# Side-chain preferences of a minibinder against phosphopantetheine adenylyltransferase

The binder covers a surface of phosphopantetheine adenylyltransferase from Eubacteriales that is formed by a helix and the loops around it. Hydrophobic side chains run through this patch, with charged and polar groups beside them, and the 68-residue minibinder lays two helices across it. All structures and effects on binding described here are computed rather than measured.

Target sequence: METKALYAGSFDPITIGHLDLIKRASKLHKELVVGIIRNPNKSAMLLPEERKQLIEKAVAPLKNVSVDIFEGLLADYVNSHGFNVVIRGLRTTSDFDSEIQMAQMNASLFSDNVEIVFLMTDPKFSFVSSSMIKEVHDLGGDVGDLVPKCVLEYLDNKKKENKKKTGR

Starting binder sequence: NERARRRIRFAIGFIKYHIKHLRMVVRKYKNGEAPIEQLIRLTRLVIELLEMIVRFLEEVLEELEAEQ

The predicted pose of the binder on its target:
Amino acid sequence: METKALYAGSFDPITIGHLDLIKRASKLHKELVVGIIRNPNKSAMLLPEERKQLIEKAVAPLKNVSVDIFEGLLADYVNSHGFNVVIRGLRTTSDFDSEIQMAQMNASLFSDNVEIVFLMTDPKFSFVSSSMIKEVHDLGGDVGDLVPKCVLEYLDNKKKENKKKTGR
Amino acid sequence: NERARRRIRFAIGFIKYHIKHLRMVVRKYKNGEAPIEQLIRLTRLVIELLEMIVRFLEEVLEELEAEQ
């Protein structure tokens, strides 16, 4: 059975941990969509369109991977776009009970042919987070080994624009 | 055990990386170069990540002891 899988998240920004999981998931499914969740009520560093462009550059070598932006309920997006699999990553310190409860709640809204699949994050990528990357980069720290190169370049350029706002 | 050694090496690398971030926090605080709330946020994030490394290393140790 050919499968279409969704890996959804904020990706603000995408990290090497996200990219590793995308690469591994792309080997397991006919088609993989990386879904960027638009959340109008959450302060984000990057606009969804910025994230889409950066992720597309990062996954360009993976021929069966595409990137999309969606909003609203995950289940509505899943059901209306023909997905068979929803992929979630688990870090070594994830609250497993909380992840299962959220998955069960979402699964009750999915079509009968949709399964949630957990992929374990490689431990060597578990010790960083998008939140940490945002703060470190904003403070002038080096995050180049933790994000795709195109992401680093974009973040550096965006920082230059913020310096204009301070008049320094 | 080669797997255990690799896991320990990765953990050491990330510990060193996060120590670098804590040194940056101290410097920014002493120089007044960043809002205190941002420095607190980063410190909390680093603590969380270090706790993850500790649990990871405890798992490696349990595996080594079980093999004896």

Each trial makes one or two replacements in the parent, meaning the best design so far, and is judged against it.

## 1. H18V/L42Y

Binder His18, in the first helix, hydrogen-bonds to the backbone of target Phe127, while Leu42, in the second, rests against target Glu135 and Val136. Were the binder to take on H18V/L42Y, the predicted result would be a loss of binding, so the parent stays. The variant cannot be placed reliably on the target. Valine's inability to make the hydrogen bond or tyrosine's bulk could be responsible.

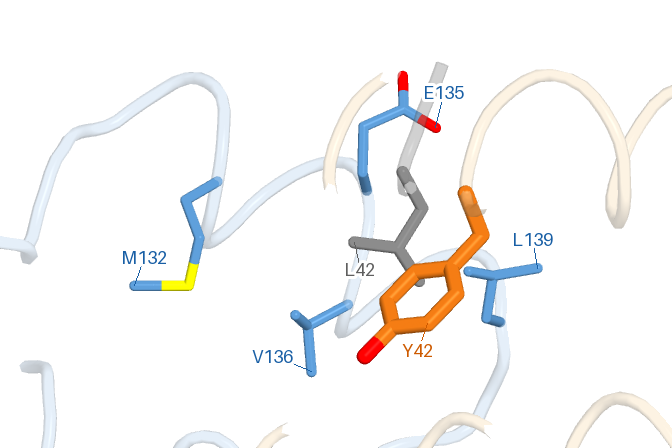
L42Y beside target Met132, Glu135, Val136 and Leu139, with the old side chain gray, the new one orange and target residues blue. Throughout, dashed lines are the polar contacts of just the one model drawn; the description keeps to bonds found in a majority of the models.

## 2. F14Y/Q38T

Binder Phe14 lies against target Lys124, Phe127 and Val128. Binder Gln38 hydrogen-bonds to target Glu135 and Asp138 and touches Leu139. When F14Y/Q38T is modeled, the complex is destabilized, and the pair is dropped. The binding geometry is uncertain, but the added hydroxyl may suit a hydrophobic site poorly, and threonine may fall short of glutamine's partners.

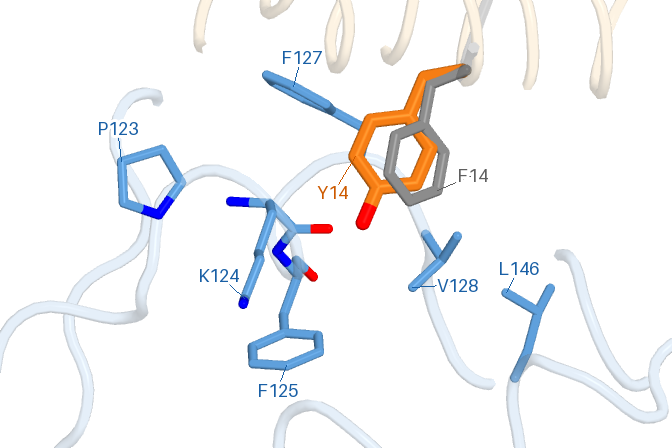
F14Y, laid onto the parent's pose, near target Lys124, Phe127 and Val128.

## 3. M24R/L45Y

Binder Met24 contacts target Val136, Leu139 and Gly141, and binder Leu45 meets Ser131 and Met132 in the target helix. The predicted outcome for M24R/L45Y, compared with the parent, is about even, and the parent is kept.

The binder, however, sits differently. Its Arg24 finds no consistent partner, while Tyr45 hydrogen-bonds to target His29 and also contacts target Leu28, Ile87, Val117 and Leu119. The tie therefore says little about how either replacement suits the original site.

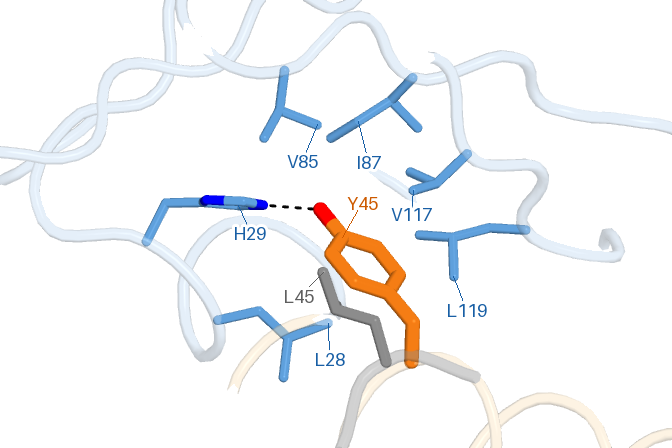
L45Y, with the parent laid onto the variant's pose, near target Leu28, His29, Ile87, Val117 and Leu119.

## 4. H21L/R41Y

Binder His21 touches target Met132 and Val136, and binder Arg41 forms a salt bridge with target Glu135. Were H21L/R41Y adopted, binding would be expected to weaken, so neither is kept. No dependable arrangement emerges. Removal of the salt bridge is a plausible cause, although its effect cannot be separated from that of the new leucine.

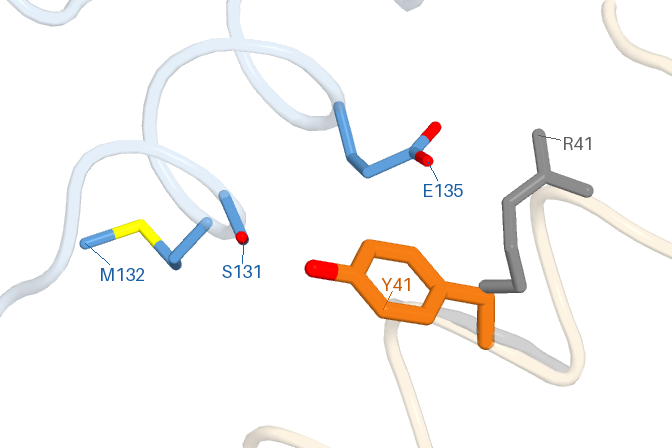
R41Y, laid onto the parent's pose, beside target Ser131, Met132 and Glu135.

## 5. I53H

Ile53, in the binder's second helix, leans on target Phe127. When I53H is modeled, the complex is less stable, and isoleucine stays. The variant's placement is unresolved, but the more polar histidine is probably a poorer partner for this hydrophobic loop residue.

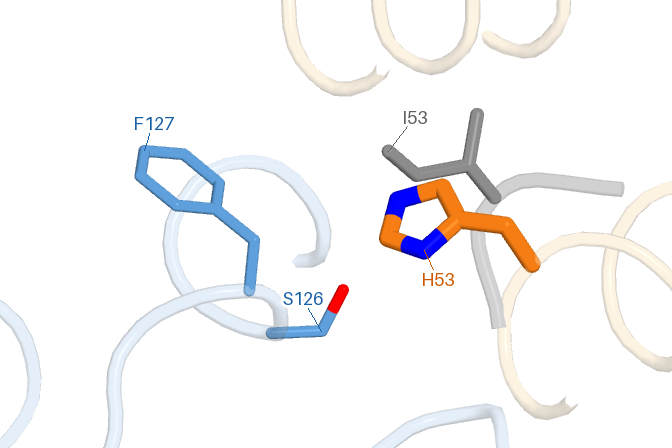
I53H beside target Ser126 and Phe127.

## 6. L49E/R55E

In the same helix, Leu49 contacts target Phe127, Val128 and Met132, and Arg55 touches target Thr93. The computed outcome for L49E/R55E is a gain in binding over the parent, and both replacements are carried forward.

Glu49 forms a salt bridge with target Arg91 while still touching Phe127 and Val128. Glu55 hydrogen-bonds to target Thr92 and Ser94, including the latter's backbone. Elsewhere, binder Phe14 gains target Phe125, and binder Met24 loses target Val136. Acidic side chains appear to complement the polar loop bearing Arg91, though neither replacement can be credited alone.

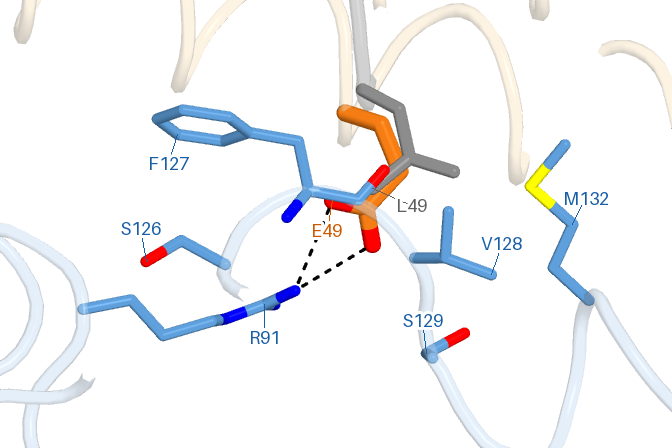
L49E among target Arg91, Phe127, Val128, Ser129 and Met132.

## 7. F14Y

Binder Phe14 now contacts target Lys124, Phe125, Phe127 and Val128. Were the binder to take on F14Y alone, the predicted result would be weaker binding, so phenylalanine remains. The model again gives no trustworthy placement. Since tyrosine adds only a hydroxyl, the site may lack room for that group or a partner to offset its burial.

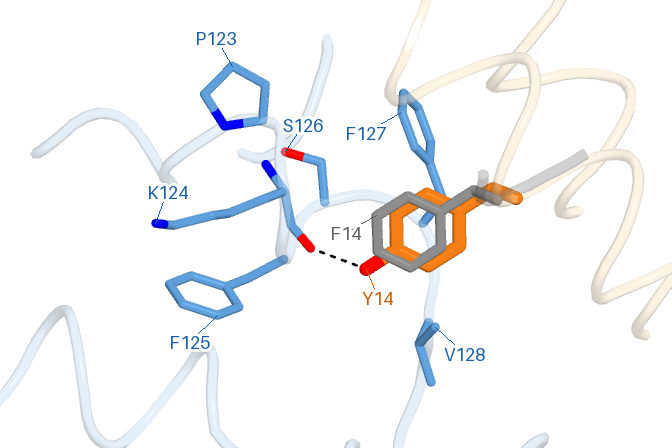
F14Y beside the target loop from Pro123 to Val128.

## 8. F14M

The same binder phenylalanine, which spans the target loop from Lys124 to Val128, is next exchanged for a flexible hydrophobic chain. When F14M is modeled, the complex is destabilized, and the parent stands. Met14 retains only target Phe127. Together with the tyrosine result, this suggests a preference for a broad ring without a polar tip.

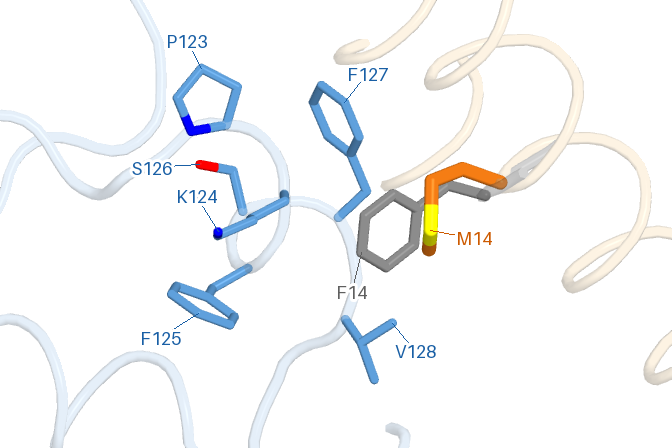
F14M near target Lys124, Phe125, Phe127 and Val128.

## 9. F10I

One turn earlier, binder Phe10 rests against target Pro123 and Lys124. Relative to the parent, the predicted binding outcome for F10I is a large gain, and the variant becomes the parent.

Ile10 touches the same residues, and binder Glu55 loses its hydrogen bond to target Thr92. These contacts do not explain the gain, although a smaller hydrophobic side chain may sit more easily against the loop.

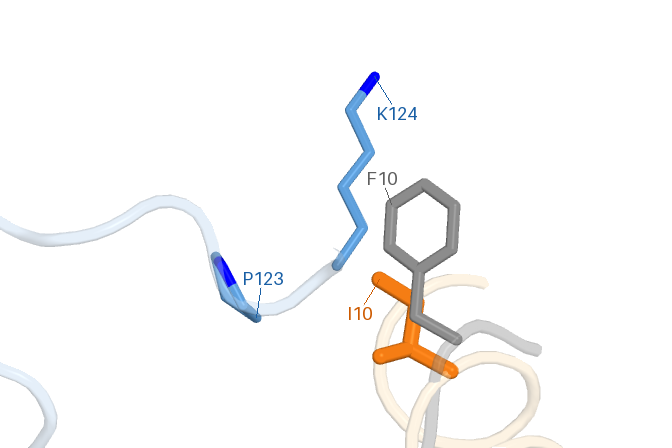
F10I beside target Pro123 and Lys124.

## 10. Q38N

Binder Gln38 hydrogen-bonds to Glu135 and Asp138 in the target helix and contacts its Leu139. Were Q38N introduced, a large loss of binding would be expected, so glutamine is retained.

Asn38 only grazes those partners. New packing of binder Arg41 against target Glu135, and of binder Leu42 against target Leu139, does not compensate. Asparagine offers the same amide on a chain one methylene shorter, so reach is the likely issue.

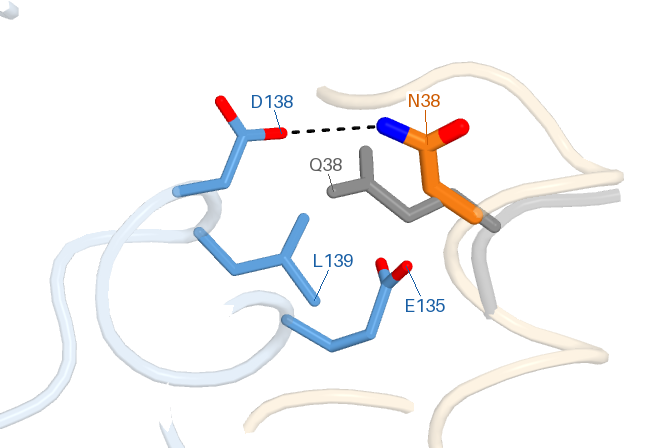
Q38N facing target Glu135, Asp138 and Leu139.

## 11. H21Q/E49K

In this parent, His21 touches target Val136. Binder Glu49 pairs with target Arg91, contacts Phe127 and Val128, and hydrogen-bonds to the Ser129 backbone. When H21Q/E49K is modeled, the complex is strongly destabilized, and both replacements are discarded.

The variant's contacts cannot be assigned with confidence. Lysine would bring a positive charge toward target Arg91, a likely penalty, but the polar Gln21 could also contribute.

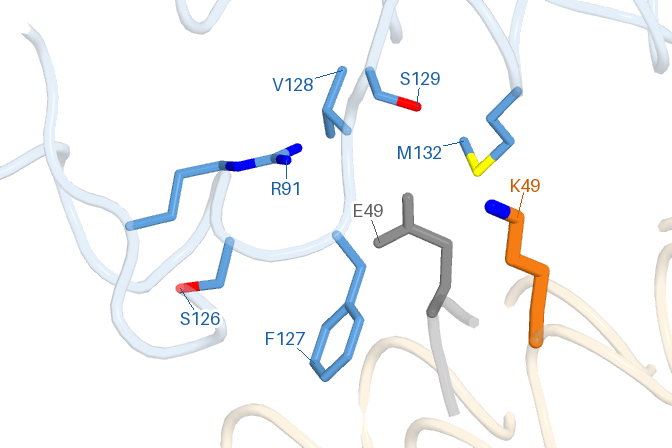
E49K near target Arg91, Phe127, Val128 and Ser129.

## 12. H21V/M52N

Binder His21 still meets target Val136, while binder Met52 lies against target Arg91 and Phe127. The computed binding outcome for H21V/M52N is a gain over the parent, and both are carried forward.

Val21 contacts target Met132 as well as Val136, whereas Asn52 keeps only target Phe127. Binder Met24 regains target Val136 and binder Arg41 adds packing against target Glu135, though binder Leu42 loses target Met132. A compact nonpolar residue at position 21 may fit the target helix better, but the two replacements are not tested separately.

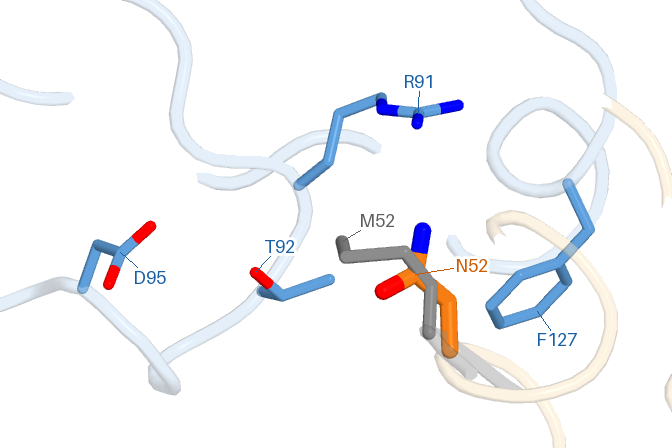
M52N near target Arg91, Thr92, Asp95 and Phe127.

## 13. Y17I/L45Y

Binder Tyr17 contacts target Val128, Met132 and Leu146 and hydrogen-bonds to the Asp142 backbone. Binder Leu45 touches target Ser131 and Met132. Were the binder to take on Y17I/L45Y, predicted binding would fall sharply, so the parent is unchanged.

Ile17 makes no lasting contact, while Tyr45 keeps leucine's partners and adds target Glu135. Binder Arg41, Val46 and Glu49 lose packing against target Glu135, Met132 and Val128, respectively. The loss may reflect the missing Tyr17 interactions, disturbance by the larger Tyr45, or both.

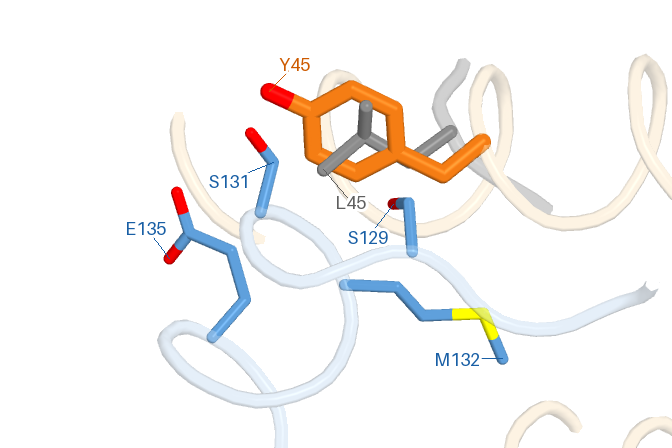
L45Y beside target Ser129, Ser131, Met132 and Glu135.

## 14. Y17Q/I53M

Binder Tyr17 links target Val128, Met132 and Leu146 with the Asp142 backbone, and binder Ile53 adjoins target Phe127. When Y17Q/I53M is modeled, the complex is much less stable, and the pair is set aside.

Gln17 scarcely reaches target Val128 and Leu146, whereas Met53 still meets target Phe127. Binder Val46 loses target Met132, and binder Glu49 loses target Val128 and its bond to the Ser129 backbone. Removal of the tyrosine is again a plausible cause, though a cost from methionine cannot be excluded.

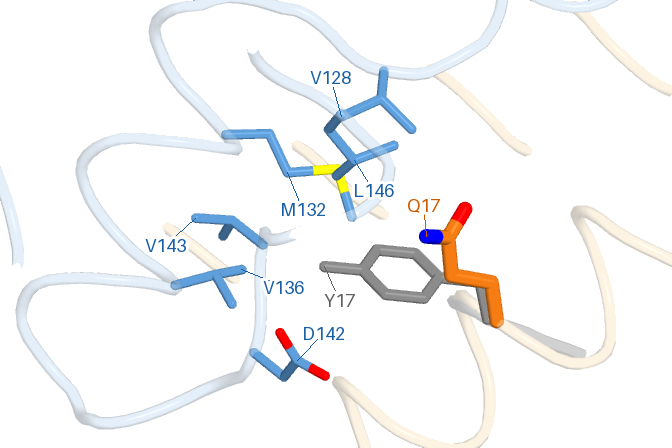
Y17Q among target Val128, Met132, Asp142 and Leu146.

## 15. I10D

Binder Ile10 touches target Lys124. Against the parent, the predicted outcome for I10D is a loss of binding, and isoleucine stays.

Asp10 still contacts that lysine but lies near the negatively charged target Asp122, while binder His18 gains packing against target Phe127. Charge repulsion, which neither isoleucine nor phenylalanine would incur, probably outweighs any attraction to the lysine.

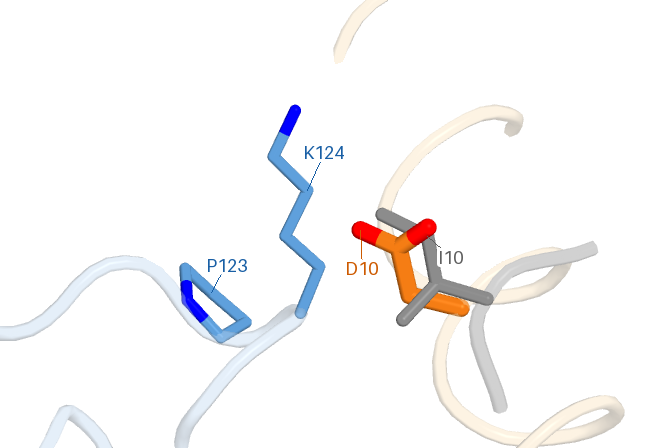
I10D beside target Pro123 and Lys124.

## 16. H18W/E49Y

Binder His18 hydrogen-bonds to the backbone of target Phe127 and touches Met132. Binder Glu49 forms its salt bridge with target Arg91 and engages Phe127, Val128 and the Ser129 backbone. Were H18W/E49Y adopted, the expected result would be a large loss of binding, so the parent is kept.

Trp18 retains only target Met132. Tyr49 contacts target Phe127 and Met132 and hydrogen-bonds to Ser129, but the salt bridge is gone. Binder Tyr17, Val21 and Met24 lose target Val128, Met132 and Val136, respectively. Together, the bulky replacements seem to sacrifice polar interactions and loosen the first helix's fit.

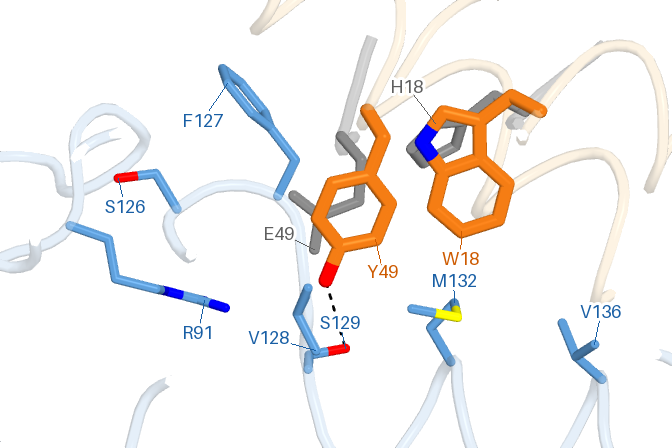
H18W/E49Y near target Arg91, Phe127, Ser129, Met132 and Val136.

## The resulting design and the target's preferences

The best design overall comes from trial 12. It carries F10I/H21V/L49E/M52N/R55E and is predicted to bind far better than the starting design, with a confidently modeled interface.

Final binder sequence: NERARRRIRIAIGFIKYHIKVLRMVVRKYKNGEAPIEQLIRLTRLVIEELENIVEFLEEVLEELEAEQ

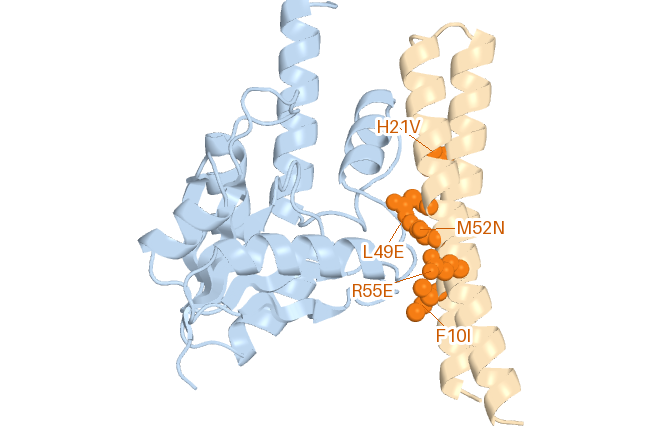
The whole final complex, with the target pale blue, the binder pale orange and side chains that differ from the start as orange spheres.

The predictions favor a hydrophobic center over target Phe127, Val128, Met132 and Val136. Single replacements support binder Phe14 over tyrosine or methionine, Ile53 over histidine, and, beside target Lys124, Ile10 over phenylalanine or aspartate. Paired replacements suggest, less directly, a compact valine at position 21, with Tyr17 and His18 supplying both packing and hydrogen bonds to the target backbone. Binder Met24, Leu39, Leu42, Leu45, Val46 and Phe56 complete the nonpolar face, and Asn52 is accommodated beside target Phe127.

Around this center, the predictions favor polar side chains of matching reach and charge. The clearest case is binder Gln38, which is long enough to bond with target Glu135 and Asp138. Paired trials also support binder Arg41 opposite target Glu135, and glutamates at binder positions 49 and 55 opposite target Arg91 and Ser94. The models argue against shortening Gln38 or placing an acid at position 10. More tentatively, they disfavor removing the ring at 17, putting a positive charge at 49, and substituting bulky aromatics at 18, 41, 42, 45 or 49.